# Design review: a nanobody against a bacterial PIN domain protein

The starting design was a nanobody that lay across a mostly helical face of its target, a bacterial PIN domain-containing protein, using all three CDR loops and part of its framework. Every structure and outcome here was computed, and none rests on a binding measurement.

Target sequence: MYTLDTNAIIYYLNGDKDAVQFLNKILARPVTLYVSAMVEIELFSSKNVSQIELSNIEAILETTFNVPIDSRVARLAAKLRRDFNIKIPDSAIAATALLTNTTLITRNDKDFRKIPDLKLERI

Starting nanobody, numbered sequentially like the target: QVQLQESGGGLVQPGGSLRLSCAASGSISSFAILGWYRQPPGKQREWVATILRSGLIKYADSVKGRFAISRDNAKNTVYLQMNDLKPEDTAVYYCNADTRVAASWGQGTQVTVSS

Structure prediction before any mutation:
Amino acid sequence: MYTLDTNAIIYYLNGDKDAVQFLNKILARPVTLYVSAMVEIELFSSKNVSQIELSNIEAILETTFNVPIDSRVARLAAKLRRDFNIKIPDSAIAATALLTNTTLITRNDKDFRKIPDLKLERI
Amino acid sequence: QVQLQESGGGLVQPGGSLRLSCAASGSISSFAILGWYRQPPGKQREWVATILRSGLIKYADSVKGRFAISRDNAKNTVYLQMNDLKPEDTAVYYCNADTRVAASWGQGTQVTVSS
């Protein structure tokens, strides 16, 4: 049903009203949430992140399905990067949403809107 | 699959209090996200409160300051303390435990706030 961008998870954990309302509404339904391995890289790469903050990230990820960046995802991401001039992290995340046929949930939808077949929900 | 059973609902006057309990058939310490939801008459189920395994708590704006979610891992129970109840709080209340694989839901407990 949905693929989560990194900023959707960060805004949820920081208490952003729109992100909290939206994600808790989704958790009330039996829907599959996908997270690209690229999102995990970004979440766990933060410097000076407290142990509490890491535990919060882990809790959210436990409700999701991790999607590896295998050759199929990587080659689609490469095509999106060439065709739409998208940076590597966003191209991997967009490729994940396209291959799972899900709606990408993000705050920063500007670059993603360049991709014509990508379903988006801005939070 | 963990089974959840809500209790503590009932009829209460406006301004009253109720404490809801959600007993789990297994350990709740293994669940990343625990929550309370409610379904008012003729409306869709709406989110009320969430507690993460870390202890991070979030509330819907409509209940903030009046409701308190908590858990007791030793008793495998999640609680919702509801204070200053209003007629618009009338609903069936559900507890939820969410994991990567599937969400578990209870059967619900009715809360009616009426004079």

The binder's CDR1 rested against target L27, A59, E62 and T63, while CDR2 gathered around target N56. In CDR3, R100 reached target E62, T64 and F65. Framework residues Y37, W47 and W105 covered target V20, N24 and A28, and binder D61 formed a salt bridge with target K17. Each trial changed the parent sequence, meaning the best design up to that point.

## Trial 1: A32→W + K58→G + R100→I

A32→W + K58→G + R100→I was predicted to weaken binding greatly, and no reliable pose emerged. A32 had sat against target A59 and E62, while K58 and R100 had hydrogen-bonded to the target backbone at Y12 and T64. Either added bulk or the loss of those donors could have been responsible.

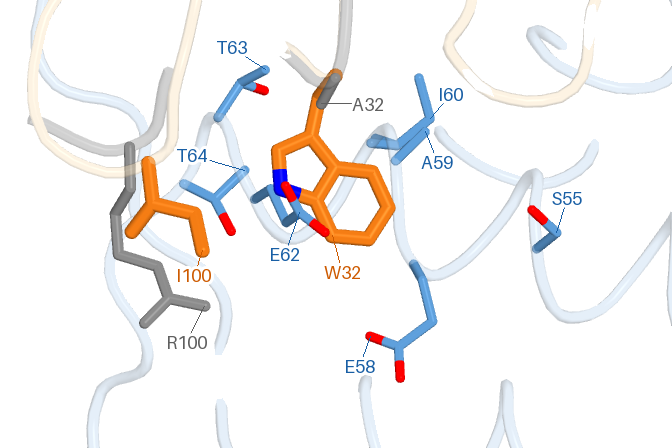
R100→I and A32→W overlaid on the parent pose near target A59, E62 and T64, with old side chains gray, new ones orange and target residues blue. Each close-up shows one of several predicted models, with close polar atoms joined by dashes; the discussion ignores those that don't recur across predictions.

## Trial 2: K58→N + T99→N + A103→N

K58→N + T99→N + A103→N improved predicted binding and became the parent sequence. The shorter N58 in CDR2 kept target V20 but gave up target Y12, and the two CDR3 asparagines only grazed the surface. Binder W47 and L56 gained packing on target Q21 and L13, though no single change could be credited.

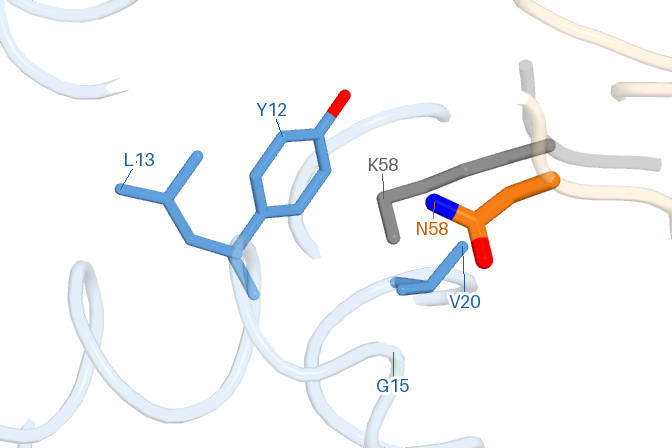
K58→N beside target Y12, L13 and V20.

## Trial 3: A32→L

A32→L made a far poorer predicted binder, which could not be placed with confidence. The CDR1 alanine had fitted against target A59 and E62, so leucine probably needed more room than that helix allowed.

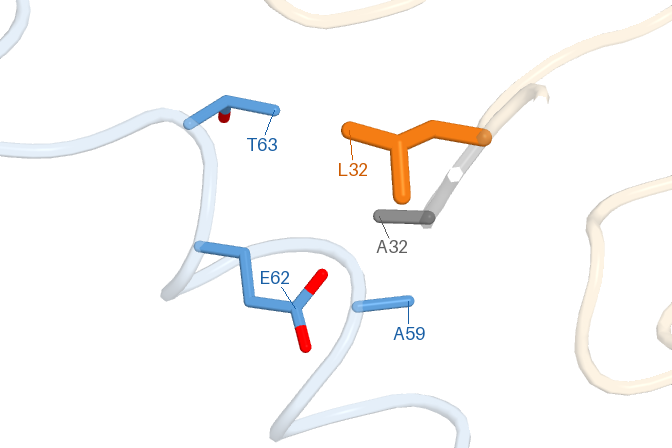
A32→L facing target A59, E62 and T63.

## Trial 4: L52→S + S54→W + L56→F

L52→S + S54→W + L56→F came out far behind in the prediction, without a dependable pose. All three original CDR2 residues had contacted target N56, S54 through a hydrogen bond. Removing that hydroxyl and adding two rings may have spoiled a close fit.

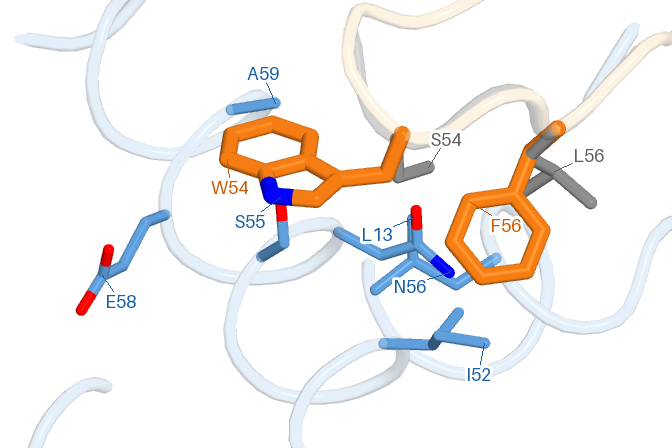
S54→W and L56→F overlaid on the parent pose near target L13, S55 and N56.

## Trial 5: L52→R + L56→G

With L52→R + L56→G, predicted binding was sharply reduced and the pose became uncertain. The two leucines had covered target L13, N56 and A59, nonpolar packing that a charged arginine and a glycine were unlikely to replace.

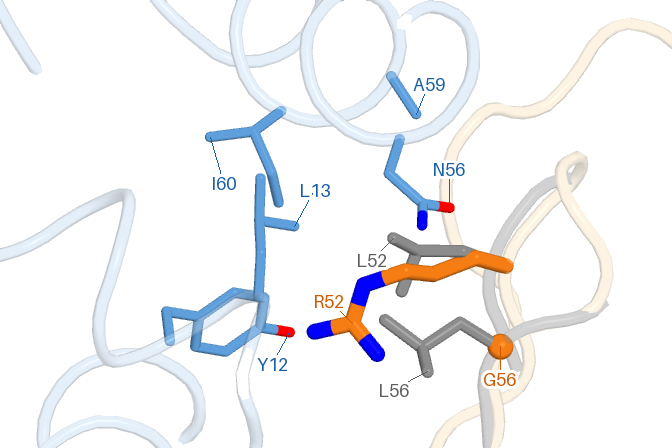
L52→R and L56→G overlaid on the parent pose near target L13, N56 and A59.

## Trial 6: T50→S + S54→F

T50→S + S54→F was predicted to bind far more weakly and gave no trustworthy complex. T50 had only brushed target Y12 and N24, whereas S54 had hydrogen-bonded to target N56. That made phenylalanine the likelier cause, although it was not tested alone.

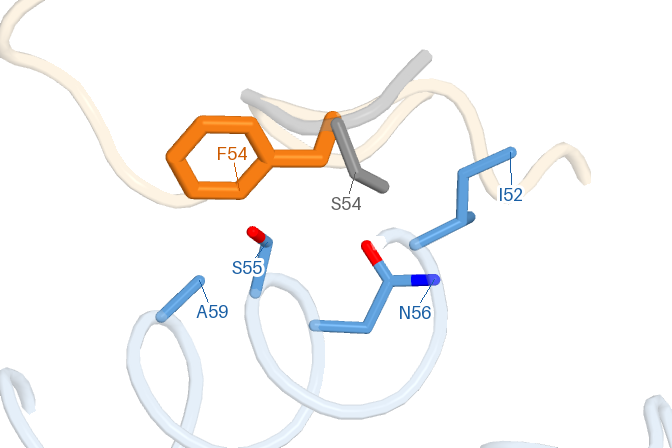
S54→F beside target S55 and N56.

## Trial 7: I33→M + V101→Y

I33→M + V101→Y came out ahead in the prediction and was carried forward. In CDR1, methionine kept isoleucine's contact with target T63 and also reached target L27, plausibly a good partner for a flexible nonpolar chain. Position 101 made no lasting contact before or after, while binder L52 gained target I60.

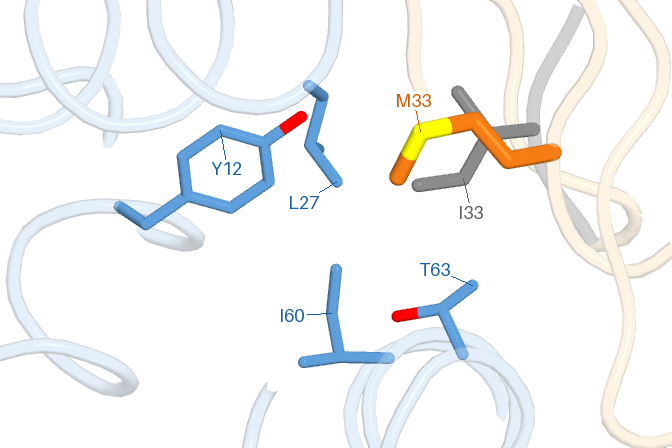
I33→M among target Y12, L27, I60 and T63.

## Trial 8: M33→L + R53→N + S54→N

M33→L + R53→N + S54→N was a poorer predicted binder. L33 kept target L27 but lost target T63, and N53 replaced a salt bridge to target E62 with a hydrogen bond. N54 preserved the bond to target N56, which perhaps limited the damage.

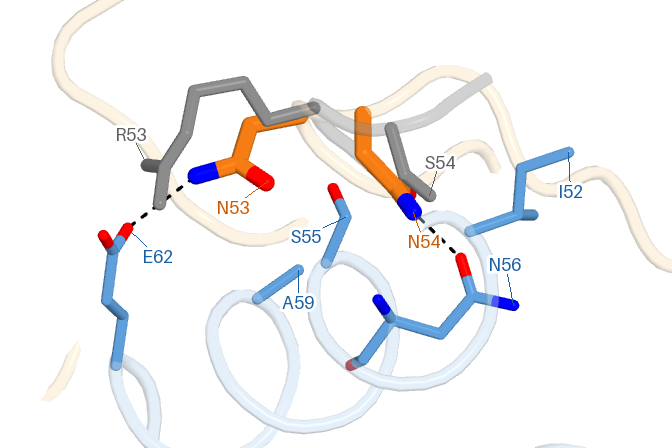
S54→N and R53→N near target N56, A59 and E62.

## Trial 9: A32→F + S54→T

A32→F + S54→T greatly reduced predicted binding. F32 still lay against target A59 and E62, and T54 still bonded to target N56, so the contacts did not explain the size of the drop. Crowding at binder position 32 would fit the earlier leucine result.

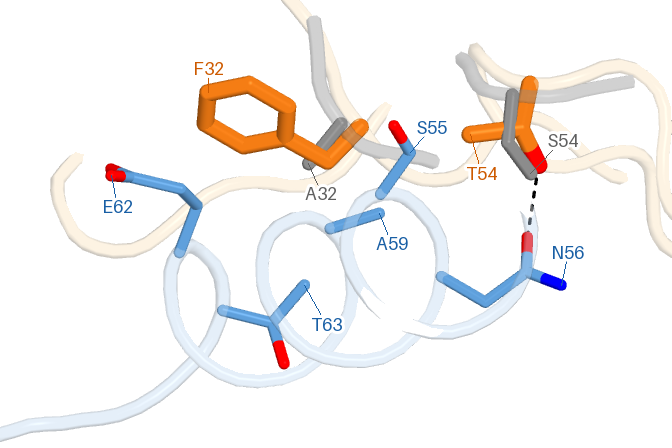
A32→F and S54→T along target N56, A59 and E62.

## Trial 10: S29→T + R53→S

S29→T + R53→S was predicted to bind more tightly and became the parent sequence. Position 29 in CDR1 had no stable contact either way, and S53 gave up the salt bridge to target E62. Binder Y37 regained a hydrogen bond to the target backbone at N24, and R100 gained target T63, suggesting that the interface had resettled.

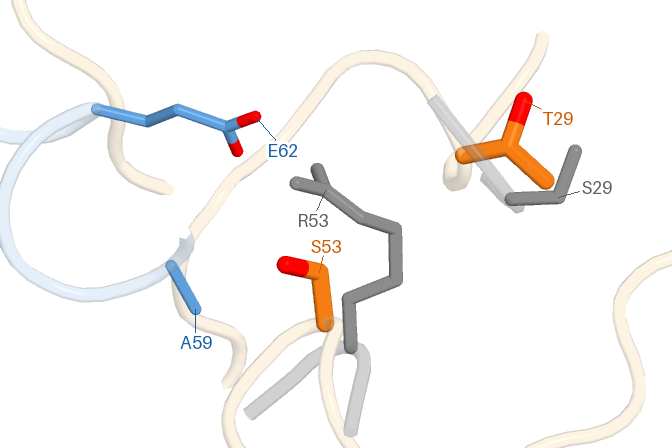
R53→S and S29→T with target A59 and E62.

## Trial 11: S53→T + D98→E + R100→S

S53→T + D98→E + R100→S fell far behind in the prediction, leaving no credible pose. S53 and D98 had made only marginal contact, but R100 had bonded to the target backbone at L61, E62 and T64 and packed along target E62 to F65. Serine was probably too short to substitute.

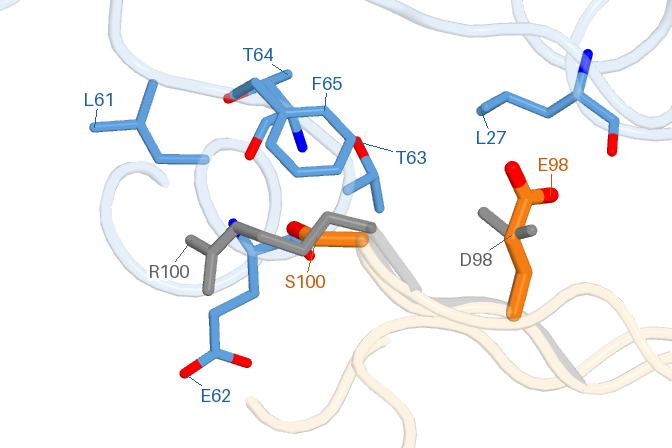
R100→S and D98→E overlaid on the parent pose near target L27 and L61 to F65.

## Trial 12: S54→P + R100→S

S54→P + R100→S was predicted to weaken binding severely, and its placement was unresolved. Proline could not supply serine's hydrogen bond to target N56, and S100 lacked arginine's reach toward target L61 and T64. Either loss might have sufficed.

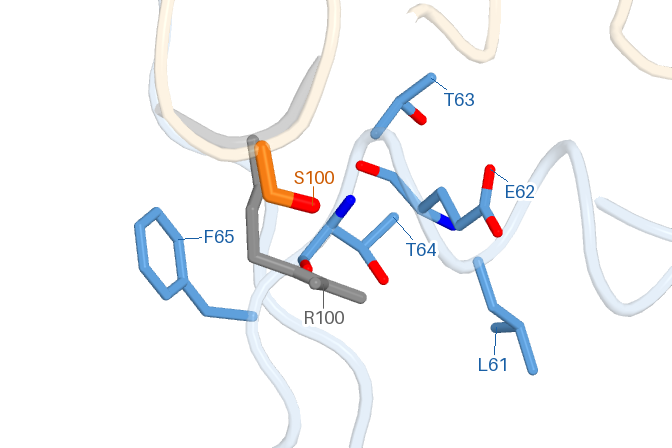
R100→S overlaid on the parent pose beside target L61 to F65.

## Trial 13: R100→Y + Y101→V

R100→Y + Y101→V gave a much poorer predicted binder with no reliable pose. Tyrosine offered bulk but not arginine's several donors for backbone carbonyls. Valine also removed a ring that by then rested on target F65.

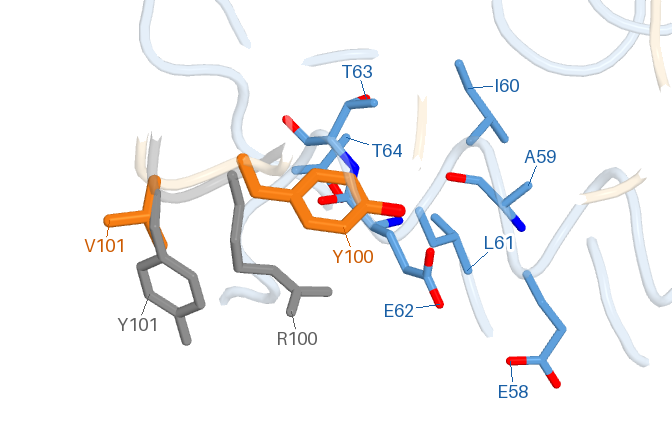
R100→Y and Y101→V overlaid on the parent pose near target L61 to T64.

## Trial 14: M33→L

M33→L alone was predicted to strengthen binding and was kept. Methionine had touched target Y12 and L27, and leucine retained only the latter. Binder T50, L52 and N103 gained contacts with target N24, I60 and A28, respectively, so the shorter chain may have allowed closer seating. The same change had been part of the setback in trial 8, showing how a group can mask a useful member.

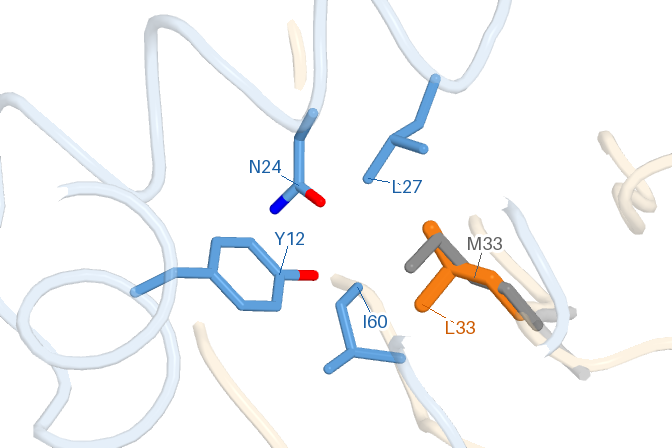
M33→L among target Y12, N24, L27 and I60.

## Trial 15: N99→Y

N99→Y reduced predicted binding by a wide margin. Both side chains merely skimmed target E62, but neighboring binder R100 lost its bond to target L61 and its packing on target E62 and T63. The ring probably acted indirectly, by disturbing CDR3.

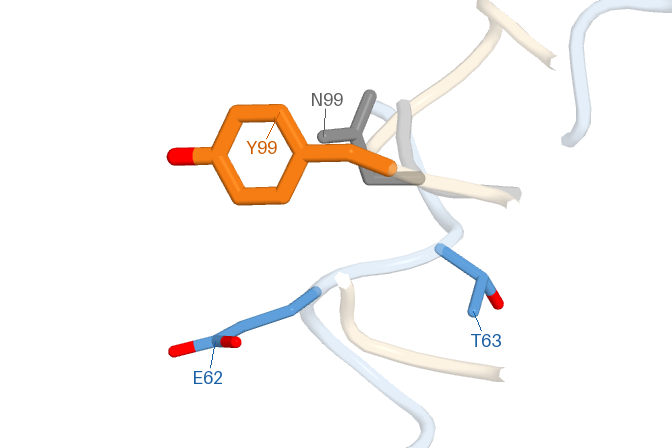
N99→Y near target E62 and T63.

## Trial 16: S53→R + N99→S

S53→R + N99→S was predicted to bind much more weakly. Arginine restored the salt bridge to target E62, where serine had by then formed a hydrogen bond, and position 99 stayed peripheral. Packing on target N24, L27 and I60 was lost, which may have outweighed the charge pair.

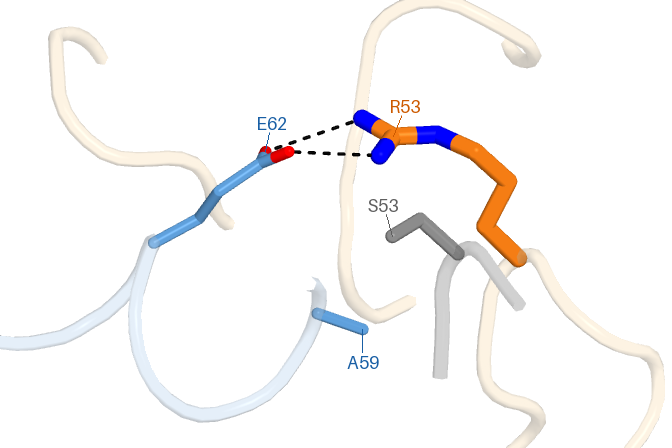
S53→R beside target A59 and E62.

## Trial 17: S53→E + R100→G

S53→E + R100→G came out far behind in the prediction and could not be confidently positioned. Glutamate put a negative charge where serine had bonded to target E62, inviting repulsion, while glycine removed the side chain that had spanned target L61 to F65.

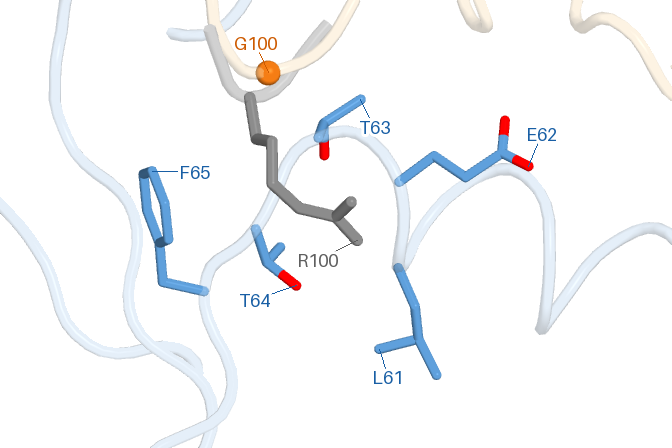
R100→G overlaid on the parent pose beside target L61 to F65.

## Trial 18: L33→Y + R100→L

L33→Y + R100→L was a far poorer predicted binder, again lacking a dependable pose. Tyrosine may have crowded the contact with target L27, and leucine could not reproduce arginine's side-chain hydrogen bonds to the target backbone.

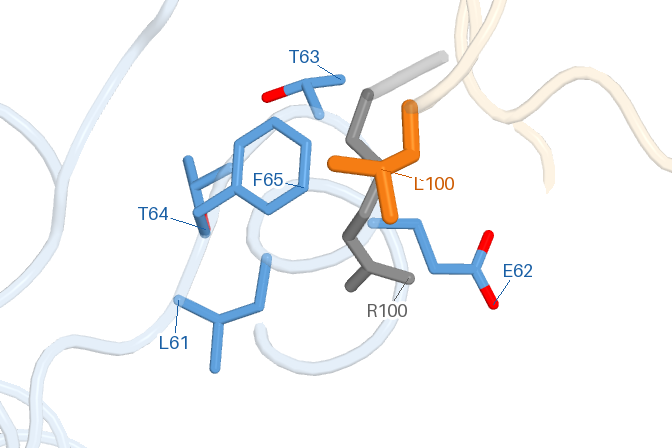
R100→L overlaid on the parent pose beside target L61 to F65.

## The final design: S29→T + I33→L + R53→S + K58→N + T99→N + V101→Y + A103→N

The best design came from trial 14. It was a far better predicted binder than the start, with a confidently modelled interface.

Final sequence: QVQLQESGGGLVQPGGSLRLSCAASGSITSFALLGWYRQPPGKQREWVATILSSGLINYADSVKGRFAISRDNAKNTVYLQMNDLKPEDTAVYYCNADNRYANSWGQGTQVTVSS

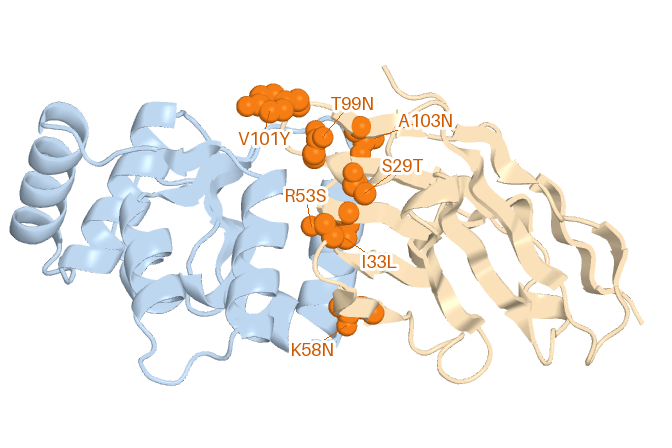
The final complex, with the target pale blue, the binder pale orange and side chains that differ from the start as orange spheres.

## What this target wants from a binder

The predictions favored arginine at binder position 100, bonded to the target backbone at L61 and T64. Every variant lacking it lost its pose, although each carried other changes too. They also favored leucines at 33, 52 and 56 against target L27, I60 and L13, and small polar residues at 53 and 54 for target E62 and N56. Binder N103 and the untested framework aromatics Y37, W47 and W105 covered the target from V20 to P30.

The clearest things to avoid were bulk at binder positions 32 and 99, where single changes were very costly. Combined changes also argued against aromatics or proline at 54, replacing the CDR2 leucines, and restoring arginine at 53 merely for its salt bridge.